Side-chain substitutions in a nanobody against L-2-amino-thiazoline-4-carboxylic acid hydrolase

The target is L-2-amino-thiazoline-4-carboxylic acid hydrolase from Thermoproteota.

Target sequence: MAEGGGEQKRLDMRRLSWVRMYNAYFQAMVVEELVEQATKALGTDAAFRAVAEITRKGAMRGFKVLHEEARKAGVDLSGLSLREVLEYEVRCHSFAIEGMGVPFQLWERLEELEPGRRYALHAGRCNYAERVKRLPATCAVCLGFFSGILTRFGHDTRWVRSRERARQLCHLPPEQRPRYVVYRDPGTPLPQCRIVVERLECPDQQREGEG

Starting nanobody, numbered sequentially along the chain: QVQLQESGGGLVAAGGSLRLSCAASGNTLRIISMGWYRQAPGKERELVASIVLFRNKVYADSVKGRFTISRDNAKNTVYLAMASLKPEDTAVYYCAAALGGFFIDFRRVLNSPDYWGQGTQVTVSS

Folding the sequences together gives this model.
Amino acid sequence: MAEGGGEQKRLDMRRLSWVRMYNAYFQAMVVEELVEQATKALGTDAAFRAVAEITRKGAMRGFKVLHEEARKAGVDLSGLSLREVLEYEVRCHSFAIEGMGVPFQLWERLEELEPGRRYALHAGRCNYAERVKRLPATCAVCLGFFSGILTRFGHDTRWVRSRERARQLCHLPPEQRPRYVVYRDPGTPLPQCRIVVERLECPDQQREGEG
Amino acid sequence: QVQLQESGGGLVAAGGSLRLSCAASGNTLRIISMGWYRQAPGKERELVASIVLFRNKVYADSVKGRFTISRDNAKNTVYLAMASLKPEDTAVYYCAAALGGFFIDFRRVLNSPDYWGQGTQVTVSS
């Protein structure tokens, strides 16, 4: 008698339990403890920078693996536009994944502010809103993540604390400047969240007198 | 939650052409791939062509150069243009869609889509 069906079910349940444990570990470690411990050790501003850079590098490494696995299946992810990468985030993270326990951060809508140049991702509820009030560097997790994933998909992006701070990147030589910046919209009150991705525009690239 | 409706099948002479359409409706937000699969009598269902993550097209070797998959984003519709049809292409063609998620396994996305249409018969006569 073939019992392969029973063994298959046991493997599926074991895999699901593992995914739940991993998700709980990830949220506790990356979103909660990393931010809290960095804030205690460094203060809010330095913690924000450290957490954002750590999560950026983590996202770049993780999505390198995603690209490699896609290629093995015959899928080439290297040609997605900025809009398509952002749409991917909405399609993959717009609702809770059943069976995972603690909800992942949800991005419910993509807003096209200026096609090709400026976009916003909306969350009606930041799953970390209470932590953000107590530990503002928590937002660095999302900003680091987006700067990393967009860069991995070929859209060189750097996080900034604000739109005004993006101009500081214009002091870099043109070849070292990111194509895009990502920041949280300060005009969107918690528990809502609005992440803006926009093209970096520098004065020396917008010559005076062009018609 | 996702409904897929195929159309465009039929009888065609060898060397001929057909164009299949598949419209997706319902909660389509989470869809990351749509594609075409076929099942000939006595055979297992196989991937024919799929669009994964908006523009990434994957084709079975047996149809490369003859079939073209395309998408109309405004209509949530994918198409399969089939040219130079052979009797071996005779099968029921199914539209299928796969959902996204935080942990994407692209082999599962291509081999075990989440939603299926009813199928449309394509018959290629000798």
């Amino acid at each position: 008698m073939a019992e392969g069906g029973g063994e298959q079910k046991r493997l599926d349940m074991r895999r699901l339990s593992w995914v739940r444990m991993y998700n709980a570990y990830f949220q506790a470690m990356v979103v909660e403890e990393l931010v809290e411990q960095a804030t205690k050790a460094l203060g809010t501003d330095a913690a924000f920078r450290a957490v954002a850079e750590i999560t950026r590098k983590g996202a770049m490494r993780g999505f390198k693996v995603l690209h490699e696995e896609a290629r093995k299946a015959g899928v080439d992810l290297s040609g997605l536009s900025l809009r398509e990468v952002l749409e991917y985030e909405v399609r993959c993270h717009s609702f809770a994944i059943e069976g995972m326990g603690v909800p992942f951060q949800l991005w419910e809508r993509l807003e096209e502010l200026e096609p090709g140049r400026r976009y916003a991702l909306h969350a009606g509820r930041c799953n970390y809103a209470e932590r953000v009030k107590r530990l503002p560097a928590t937002c660095a997790v999302c900003l680091g993540f987006f700067s990393g994933i967009l860069t991995r998909f070929g859209h060189d992006t750097r996080w900034v604390r604000s739109r005004e701070r993006a101009r500081q990147l214009c002091h870099l030589p043109p070849e070292q400047r990111p194509r895009y910046v990502v920041y949280r919209d300060p005009g969107t009150p918690l528990p809502q969240c609005r992440i803006v991705v926009e093209r970096l525009e520098c004065p020396d690239q917008q010559r005076e007198g062009e018609g | 939650q996702v409904q897929l409706q195929e159309s465009g099948g039929g009888l065609v002479a060898a060397g001929g052409s057909l164009r299949l359409s598949c419209a997706a409706s319902g909660n389509t937000l989470r869809i990351i791939s749509m594609g075409w699969y076929r099942q000939a009598p006595g055979k297992e269902r196989e991937l024919v062509a799929s669009i994964v993550l908006f523009r990434n097209k994957v084709y079975a070797d047996s149809v490369k150069g003859r079939f073209t998959i395309s998408r109309d984003n405004a209509k949530n519709t994918v198409y399969l243009a089939m040219a130079s049809l052979k009797p071996e292409d005779t099968a029921v063609y199914y539209c299928a869609a796969a959902l996204g998620g935080f942990f994407i396994d692209f082999r599962r996305v291509l081999n075990s889509p989440d939603y299926w249409g009813q199928g449309t018969q394509v018959t290629v006569s000798s």

All structures and binding effects described here come from computer prediction, not from laboratory measurement.

The N56S mutant, in CDR2, is predicted to bind better than the starting nanobody. Asn56 rests against target Val75, whereas the shorter Ser56 hydrogen-bonds to the backbone of target Asp76. Binder Val58 takes up contact with Val75, while binder Arg107 loses its hold on target Ala73. A small hydroxyl side chain seems to suit this target loop, and the mutant becomes the template, the design on which further substitutions are made.

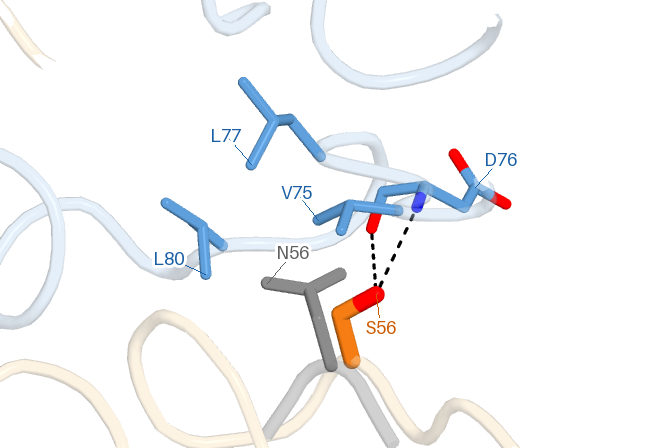
N56S near target Val75, Asp76, Leu77 and Leu80, with the old side chain in gray, the new one in orange and target residues in blue. The close-ups each come from a single predicted structure, whose polar contacts are dashed; the discussion ignores those that don't recur across predictions.

The modeled complex suggests that N111D, in CDR3, leaves binding about the same as the template's. Neither Asn111 nor Asp111 touches the target consistently, so the added charge has no obvious partner. Binder Ile32 loses contact with target Arg91, at no evident cost. The template keeps Asn111.

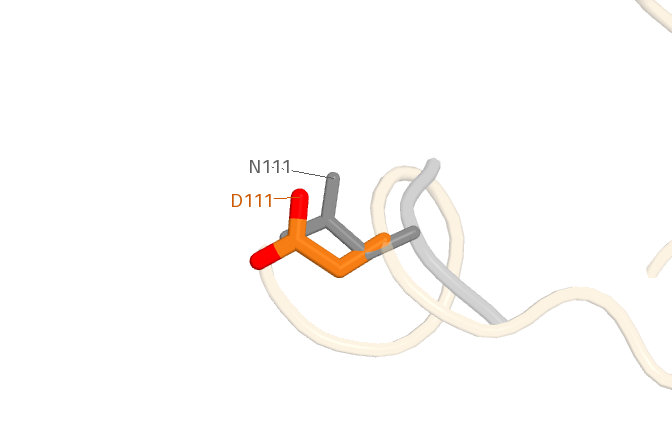
N111D, with no target residue close enough to be drawn.

For L53I, in CDR2, predicted binding is flat. Leu53 lies against target Leu77 and Tyr88, and Ile53 holds both while also reaching target Leu80. Either isomer appears to satisfy this hydrophobic patch, and the extra contact brings no clear benefit. Leu53 stays.

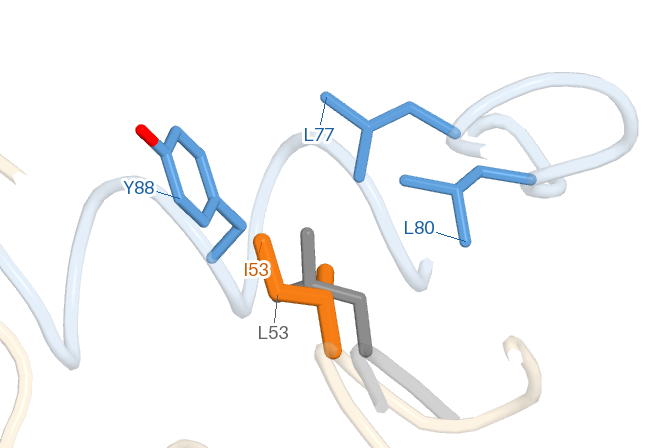
L53I beside target Leu77, Leu80 and Tyr88.

The R107Y mutant, in CDR3, shows neither gain nor loss in predicted binding. Arg107 only grazes target Lys72 and Ala73, and Tyr107 just brushes Ala73. An aromatic ring presumably needs more surface beneath it to contribute, and the template is unchanged.

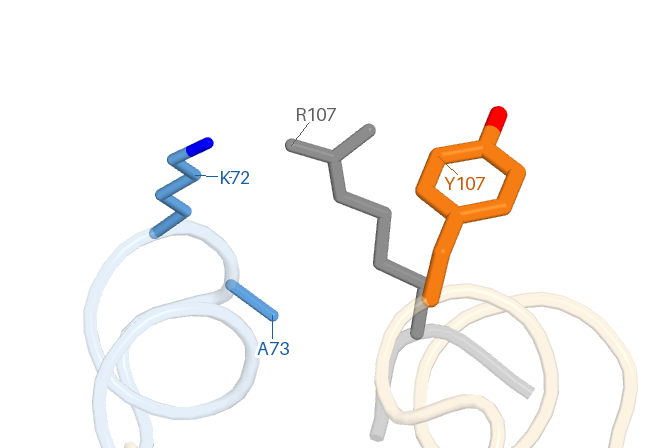
R107Y near target Lys72 and Ala73.

Modeling suggests that V58S, in CDR2, loosens binding. Val58 makes a hydrophobic contact with target Val75, but the smaller, polar Ser58 scarcely reaches target Gly74. Binder Leu110 also parts from target Ala73. The likely cost is reduced nonpolar cover over this stretch of the target, so Val58 is retained.

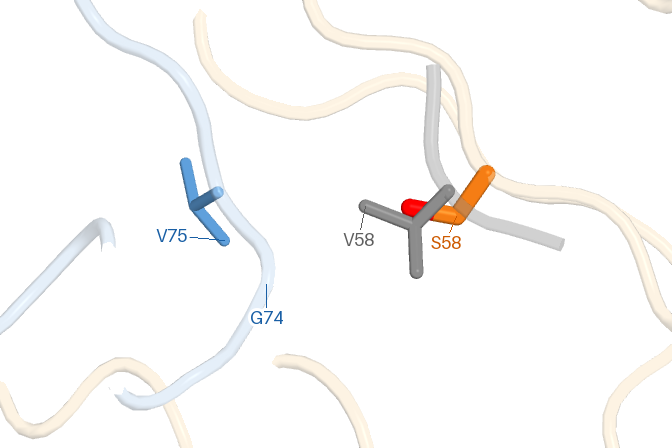
V58S beside target Gly74 and Val75.

With F106L, in CDR3, predicted binding is sharply down. The Phe106 ring spans target Leu66, Ala70, Val75 and Leu77, where a helix runs into a loop, while Leu106 keeps only Ala70. Binder Ile32 also loses target Arg91, and binder Arg55 loses a hydrogen bond to the backbone of target Gly79. Leucine is hydrophobic but apparently too small to fill the site. Phe106 stays.

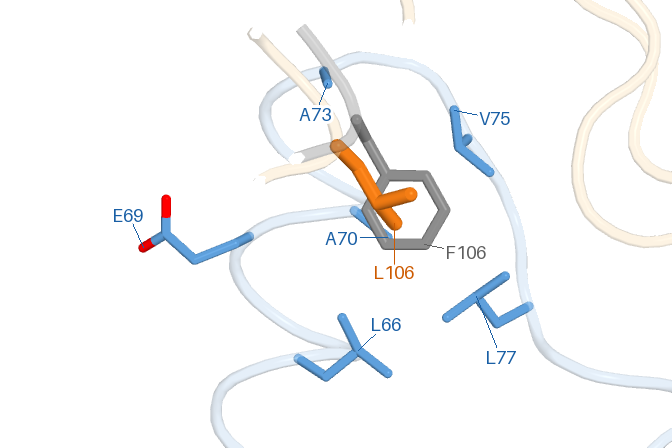
F106L among target Leu66, Glu69, Ala70, Ala73, Val75 and Leu77.

The R107E mutant is expected to bind about as well as the template. Glu107 trades arginine's glancing contacts with target Lys72 and Ala73 for a faint one with Ala73, and forms no salt bridge to the lysine. Since positive, aromatic and negative side chains fare alike, this position probably contributes little. Arg107 remains.

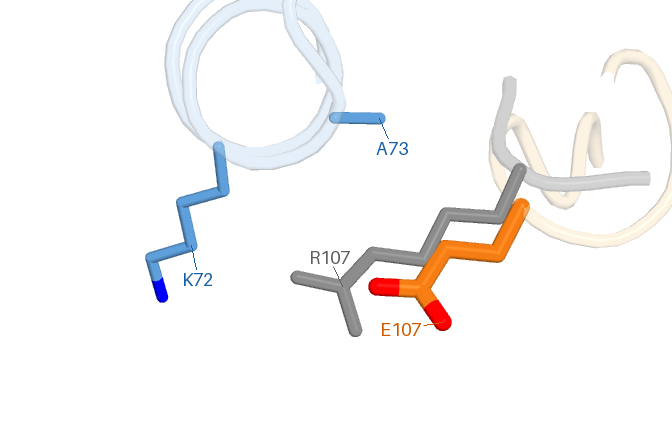
R107E near target Lys72 and Ala73.

In the modeled complex, F106Y weakens binding. Tyr106 meets the same target residues as phenylalanine: Leu66, Ala70, Val75 and Leu77. Nearby, binder Leu110 shifts from target Ala73 to Val75, and binder Phe54 loses target Tyr88. The added hydroxyl may be awkward in this nonpolar site and disturb its neighbors. With leucine's result, this points to a need for a large, wholly nonpolar side chain, and Phe106 is kept.

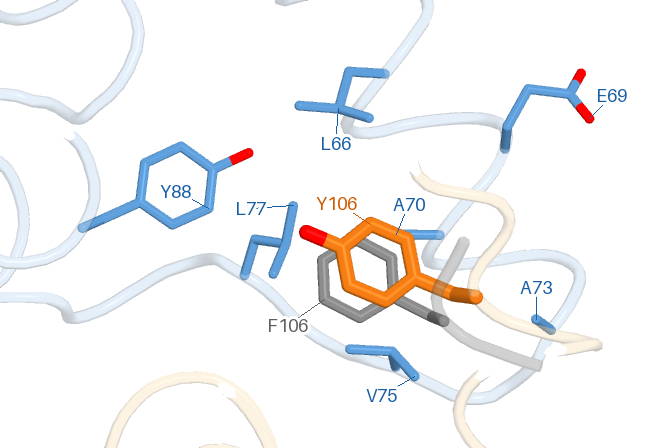
F106Y among target Leu66, Glu69, Ala70, Ala73, Val75, Leu77 and Tyr88.

For S56K, predicted binding is down. Lys56 preserves serine's hydrogen bond to the target Asp76 backbone, adds one to the Ser78 backbone, and lies along Asp76, Leu77 and Leu80. Binder Arg55, Phe102 and Arg107 also gain contact with target Glu84, Ala96 and Ala73, respectively. These richer contacts do not explain the decline, though confining a long, charged side chain can be costly. Ser56 stays.

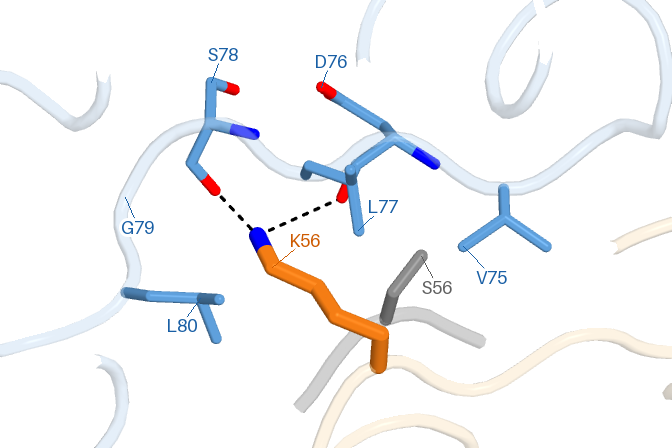
S56K along the target loop from Val75 to Leu80.

The double mutant with I31F in CDR1 and L53R in CDR2 is predicted to bind far worse. In the template, Ile31 forms a backbone hydrogen bond with target Arg91, and Leu53 sits against target Leu77 and Tyr88. The mutant cannot be placed reliably on the target, so its contacts are unknown. A charge in that hydrophobic patch is a plausible problem, but the effects of the substitutions cannot be separated. Neither is adopted.

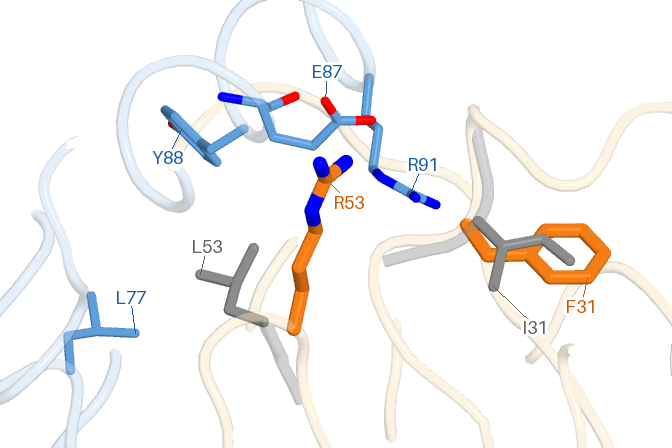
I31F and L53R, with the mutant laid onto the template's pose, near target Leu77, Glu87, Tyr88 and Arg91.

Modeling suggests that S56D greatly loosens binding. Ser56 hydrogen-bonds to the target Asp76 backbone, but with Asp56 no dependable arrangement of the complex emerges. A carboxylate might be repelled by Asp76 and nearby backbone carbonyls. Lysine also falls short here, so charge attraction alone is unlikely to govern the position. The template keeps serine.

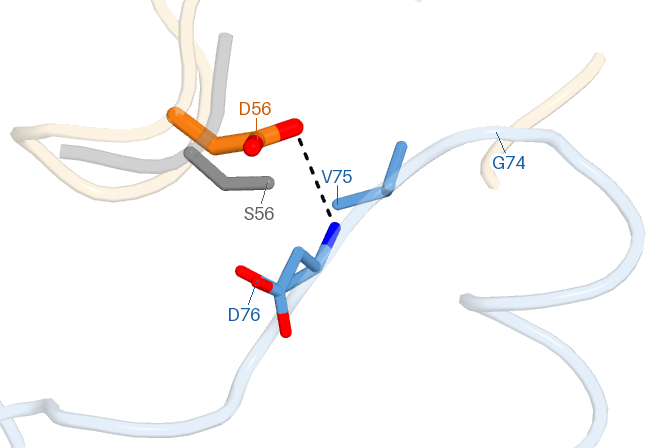
S56D near target Gly74, Val75 and Asp76.

With I31L in CDR1 and L110I in CDR3 together, predicted binding is level. Leu31 keeps the backbone hydrogen bond to target Arg91, as befits a main-chain interaction. Ile110 touches target Val75 where Leu110 touches Ala73, exchanging one small nonpolar partner for another. The pair is not carried forward.

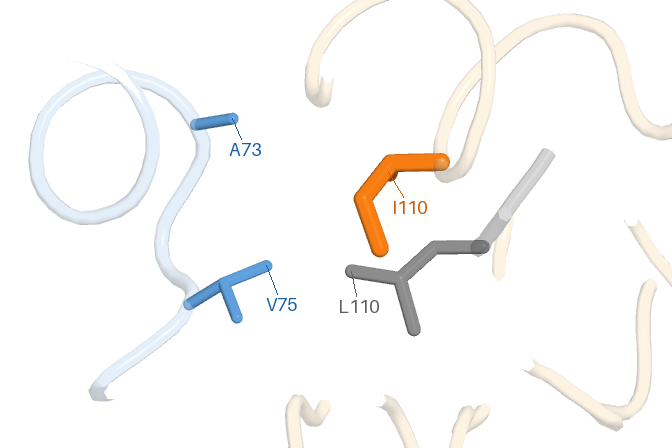
L110I beside target Ala73 and Val75.

The I32N mutant, in CDR1, is predicted to bind much more weakly. Ile32 leans on target Arg91, which Asn32 hardly reaches. Losses spread across the interface: binder Arg55 gives up its hydrogen bond to the target Gly79 backbone, binder Ile104 leaves target Cys92, and binder Leu110 leaves target Ala73. Since N111D loses the Ile32 contact without penalty, isoleucine's hydrophobic bulk may matter more for supporting the binding loops. Ile32 stays.

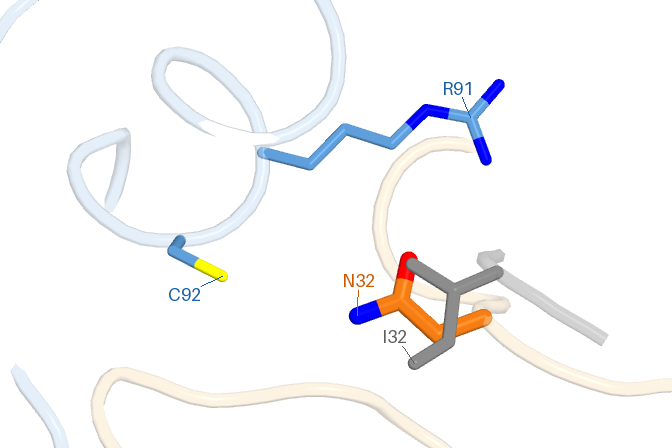
I32N beside target Arg91 and Cys92.

The modeled complex suggests that L53V with R55K, both in CDR2, tightens binding. Val53 keeps leucine's contacts with target Leu77 and Tyr88 and adds Leu80. Lys55 does what arginine does, hydrogen-bonding to the target Gly79 backbone, lying against Leu80 and forming a salt bridge with Glu84. Binder Ser56 settles against target Asp76, while binder Val58 lets go of target Val75.

Smaller side chains may let CDR2 sit more snugly. However, Ile53 also reaches Leu80 without benefit, and neither substitution is tested alone, so the credit belongs to the pair. This mutant becomes the template.

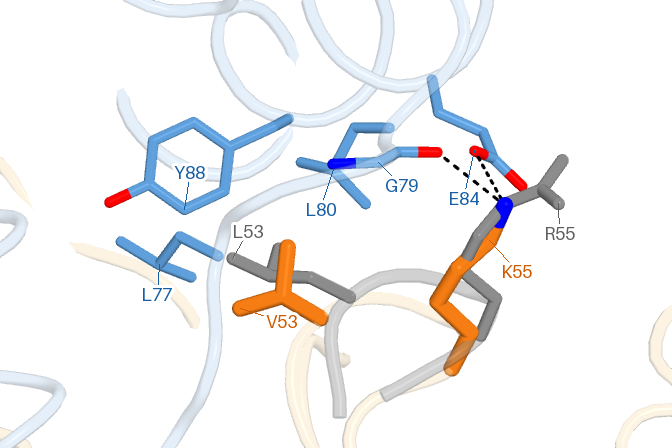
L53V and R55K near target Leu77, Gly79, Leu80, Glu84 and Tyr88.

For G101E, in CDR3, predicted binding is up. Gly101 only skims target Arg91, Cys92 and Phe95, whereas Glu101 lies against target Arg15 and forms a salt bridge with it. Binder Phe102 gains a backbone hydrogen bond to Arg15 and trades target Pro103 for target Phe104. Binder Ile32 adds target Tyr88, while binder Ile104 loses target Cys92. The new charge pair probably helps anchor CDR3, and Glu101 joins the template.

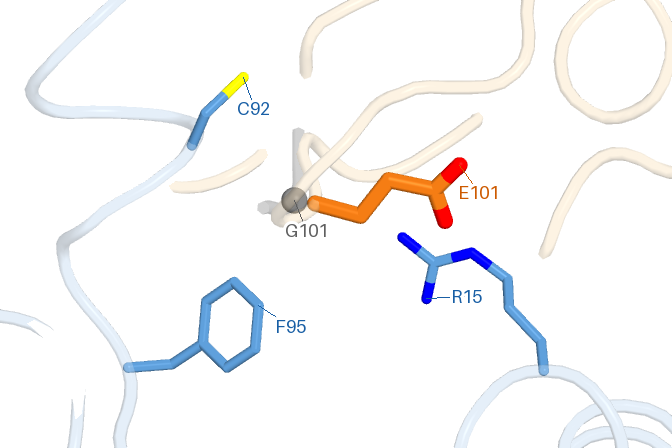
G101E with target Arg15, Cys92 and Phe95.

The L29W mutant, in CDR1, is predicted to bind no better and no worse. Leu29 lightly touches target Val90, Arg91 and Ser94, and the larger Trp29 rests on Ser94. Elsewhere, binder Asp114 forms a salt bridge with target Lys9, and binder Tyr115 hydrogen-bonds to the target Gly6 backbone. Those contacts lie near the target's N-terminus, which may be too mobile to offer much. Leu29 remains.

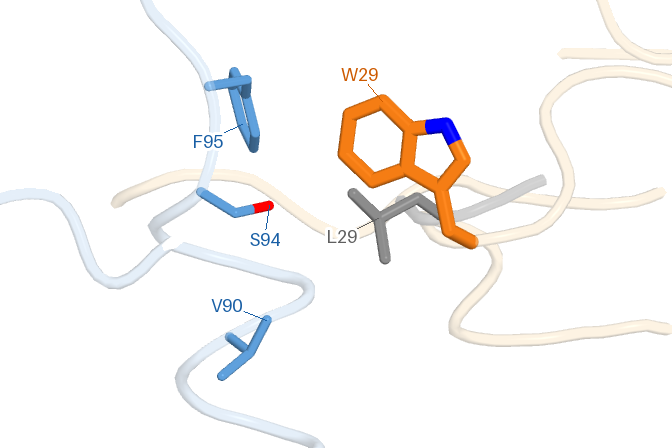
L29W near target Val90, Ser94 and Phe95.

Modeling suggests that S56R weakens binding. Arg56 keeps serine's contact and backbone hydrogen bond with target Asp76 and adds a bond to the target Ser78 backbone. Binder Lys55 gains closer contact with target Glu84, but binder Val53 loses target Leu80. As with lysine, a long side chain may displace the loop more than its extra bond is worth. Serine outperforms asparagine, lysine, aspartate and arginine in these predictions, and it stays.

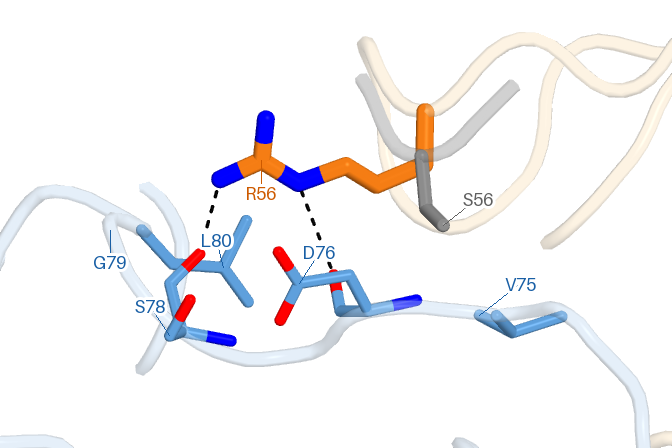
S56R beside target Val75, Asp76, Ser78, Gly79 and Leu80.

With F102E and I104Y together in CDR3, predicted binding is down. Binder Phe102 contacts target His93, Ile97, Phe104 and Leu106 and makes a backbone hydrogen bond with Arg15. Glu102 keeps only His93 and Phe104 of these, adding a hydrogen bond to target Asn23. Binder Ile104 merely brushes target Leu66 and Tyr88, while Tyr104 fits against target Phe63, Leu66, Tyr88 and Cys92 and hydrogen-bonds to Glu89 and His93.

Putting a charge on a largely nonpolar surface may outweigh the tyrosine's new contacts, but neither effect is isolated. The template keeps both original residues.

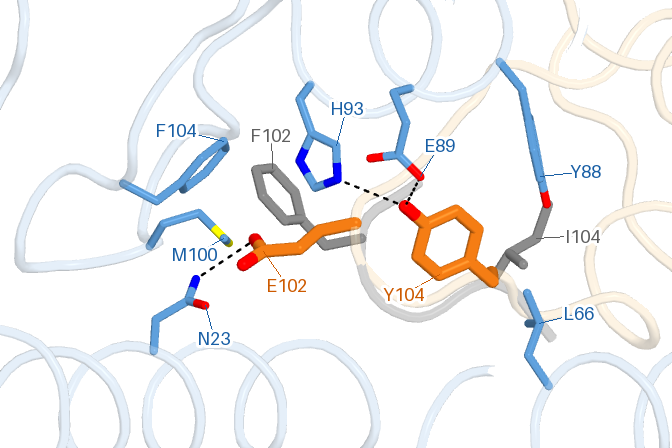
F102E and I104Y among target Asn23, Leu66, Tyr88, Glu89, His93, Met100 and Phe104.

The best design carries N56S, L53V, R55K and G101E. It has a confidently modeled interface and is predicted to bind far better than the starting nanobody.

Final sequence: QVQLQESGGGLVAAGGSLRLSCAASGNTLRIISMGWYRQAPGKERELVASIVVFKSKVYADSVKGRFTISRDNAKNTVYLAMASLKPEDTAVYYCAAALGEFFIDFRRVLNSPDYWGQGTQVTVSS

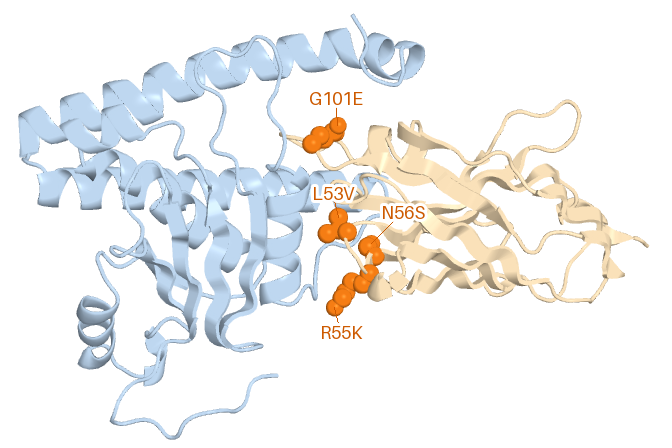
The final complex, with the target in pale blue, the binder in pale orange and the side chains that differ from the start as orange spheres.

Against this target, the predictions favor a hydrophobic core with a few well-placed polar partners. In CDR3, binder position 106 calls for phenylalanine over target Leu66, Ala70, Val75 and Leu77, and position 101 favors glutamate opposite target Arg15. Binder Phe102 covers the surface around target Ile97 and Phe104, while binder Phe103, never varied, meets target Val19 and Tyr22. In CDR1, hydrophobic Ile32 is favored beside target Tyr88 and Arg91.

In CDR2, the preferred combination is Val53 against target Leu77, Leu80 and Tyr88 with Lys55 paired to target Glu84. Between them, the untested Phe54 lies along the target helix from Glu84 to Arg91. Position 56 favors a small, neutral serine that can bond to the target Asp76 backbone, and position 58 prefers valine to serine.

The predictions argue against either charge at binder position 56, leucine or tyrosine at 106, and small polar replacements at 32 or 58. They also disfavor the pairs I31F with L53R and F102E with I104Y. Binder positions 29, 107 and 111 tolerate the substitutions tried but gain nothing from them, and added contacts alone are an unreliable guide to better predicted binding.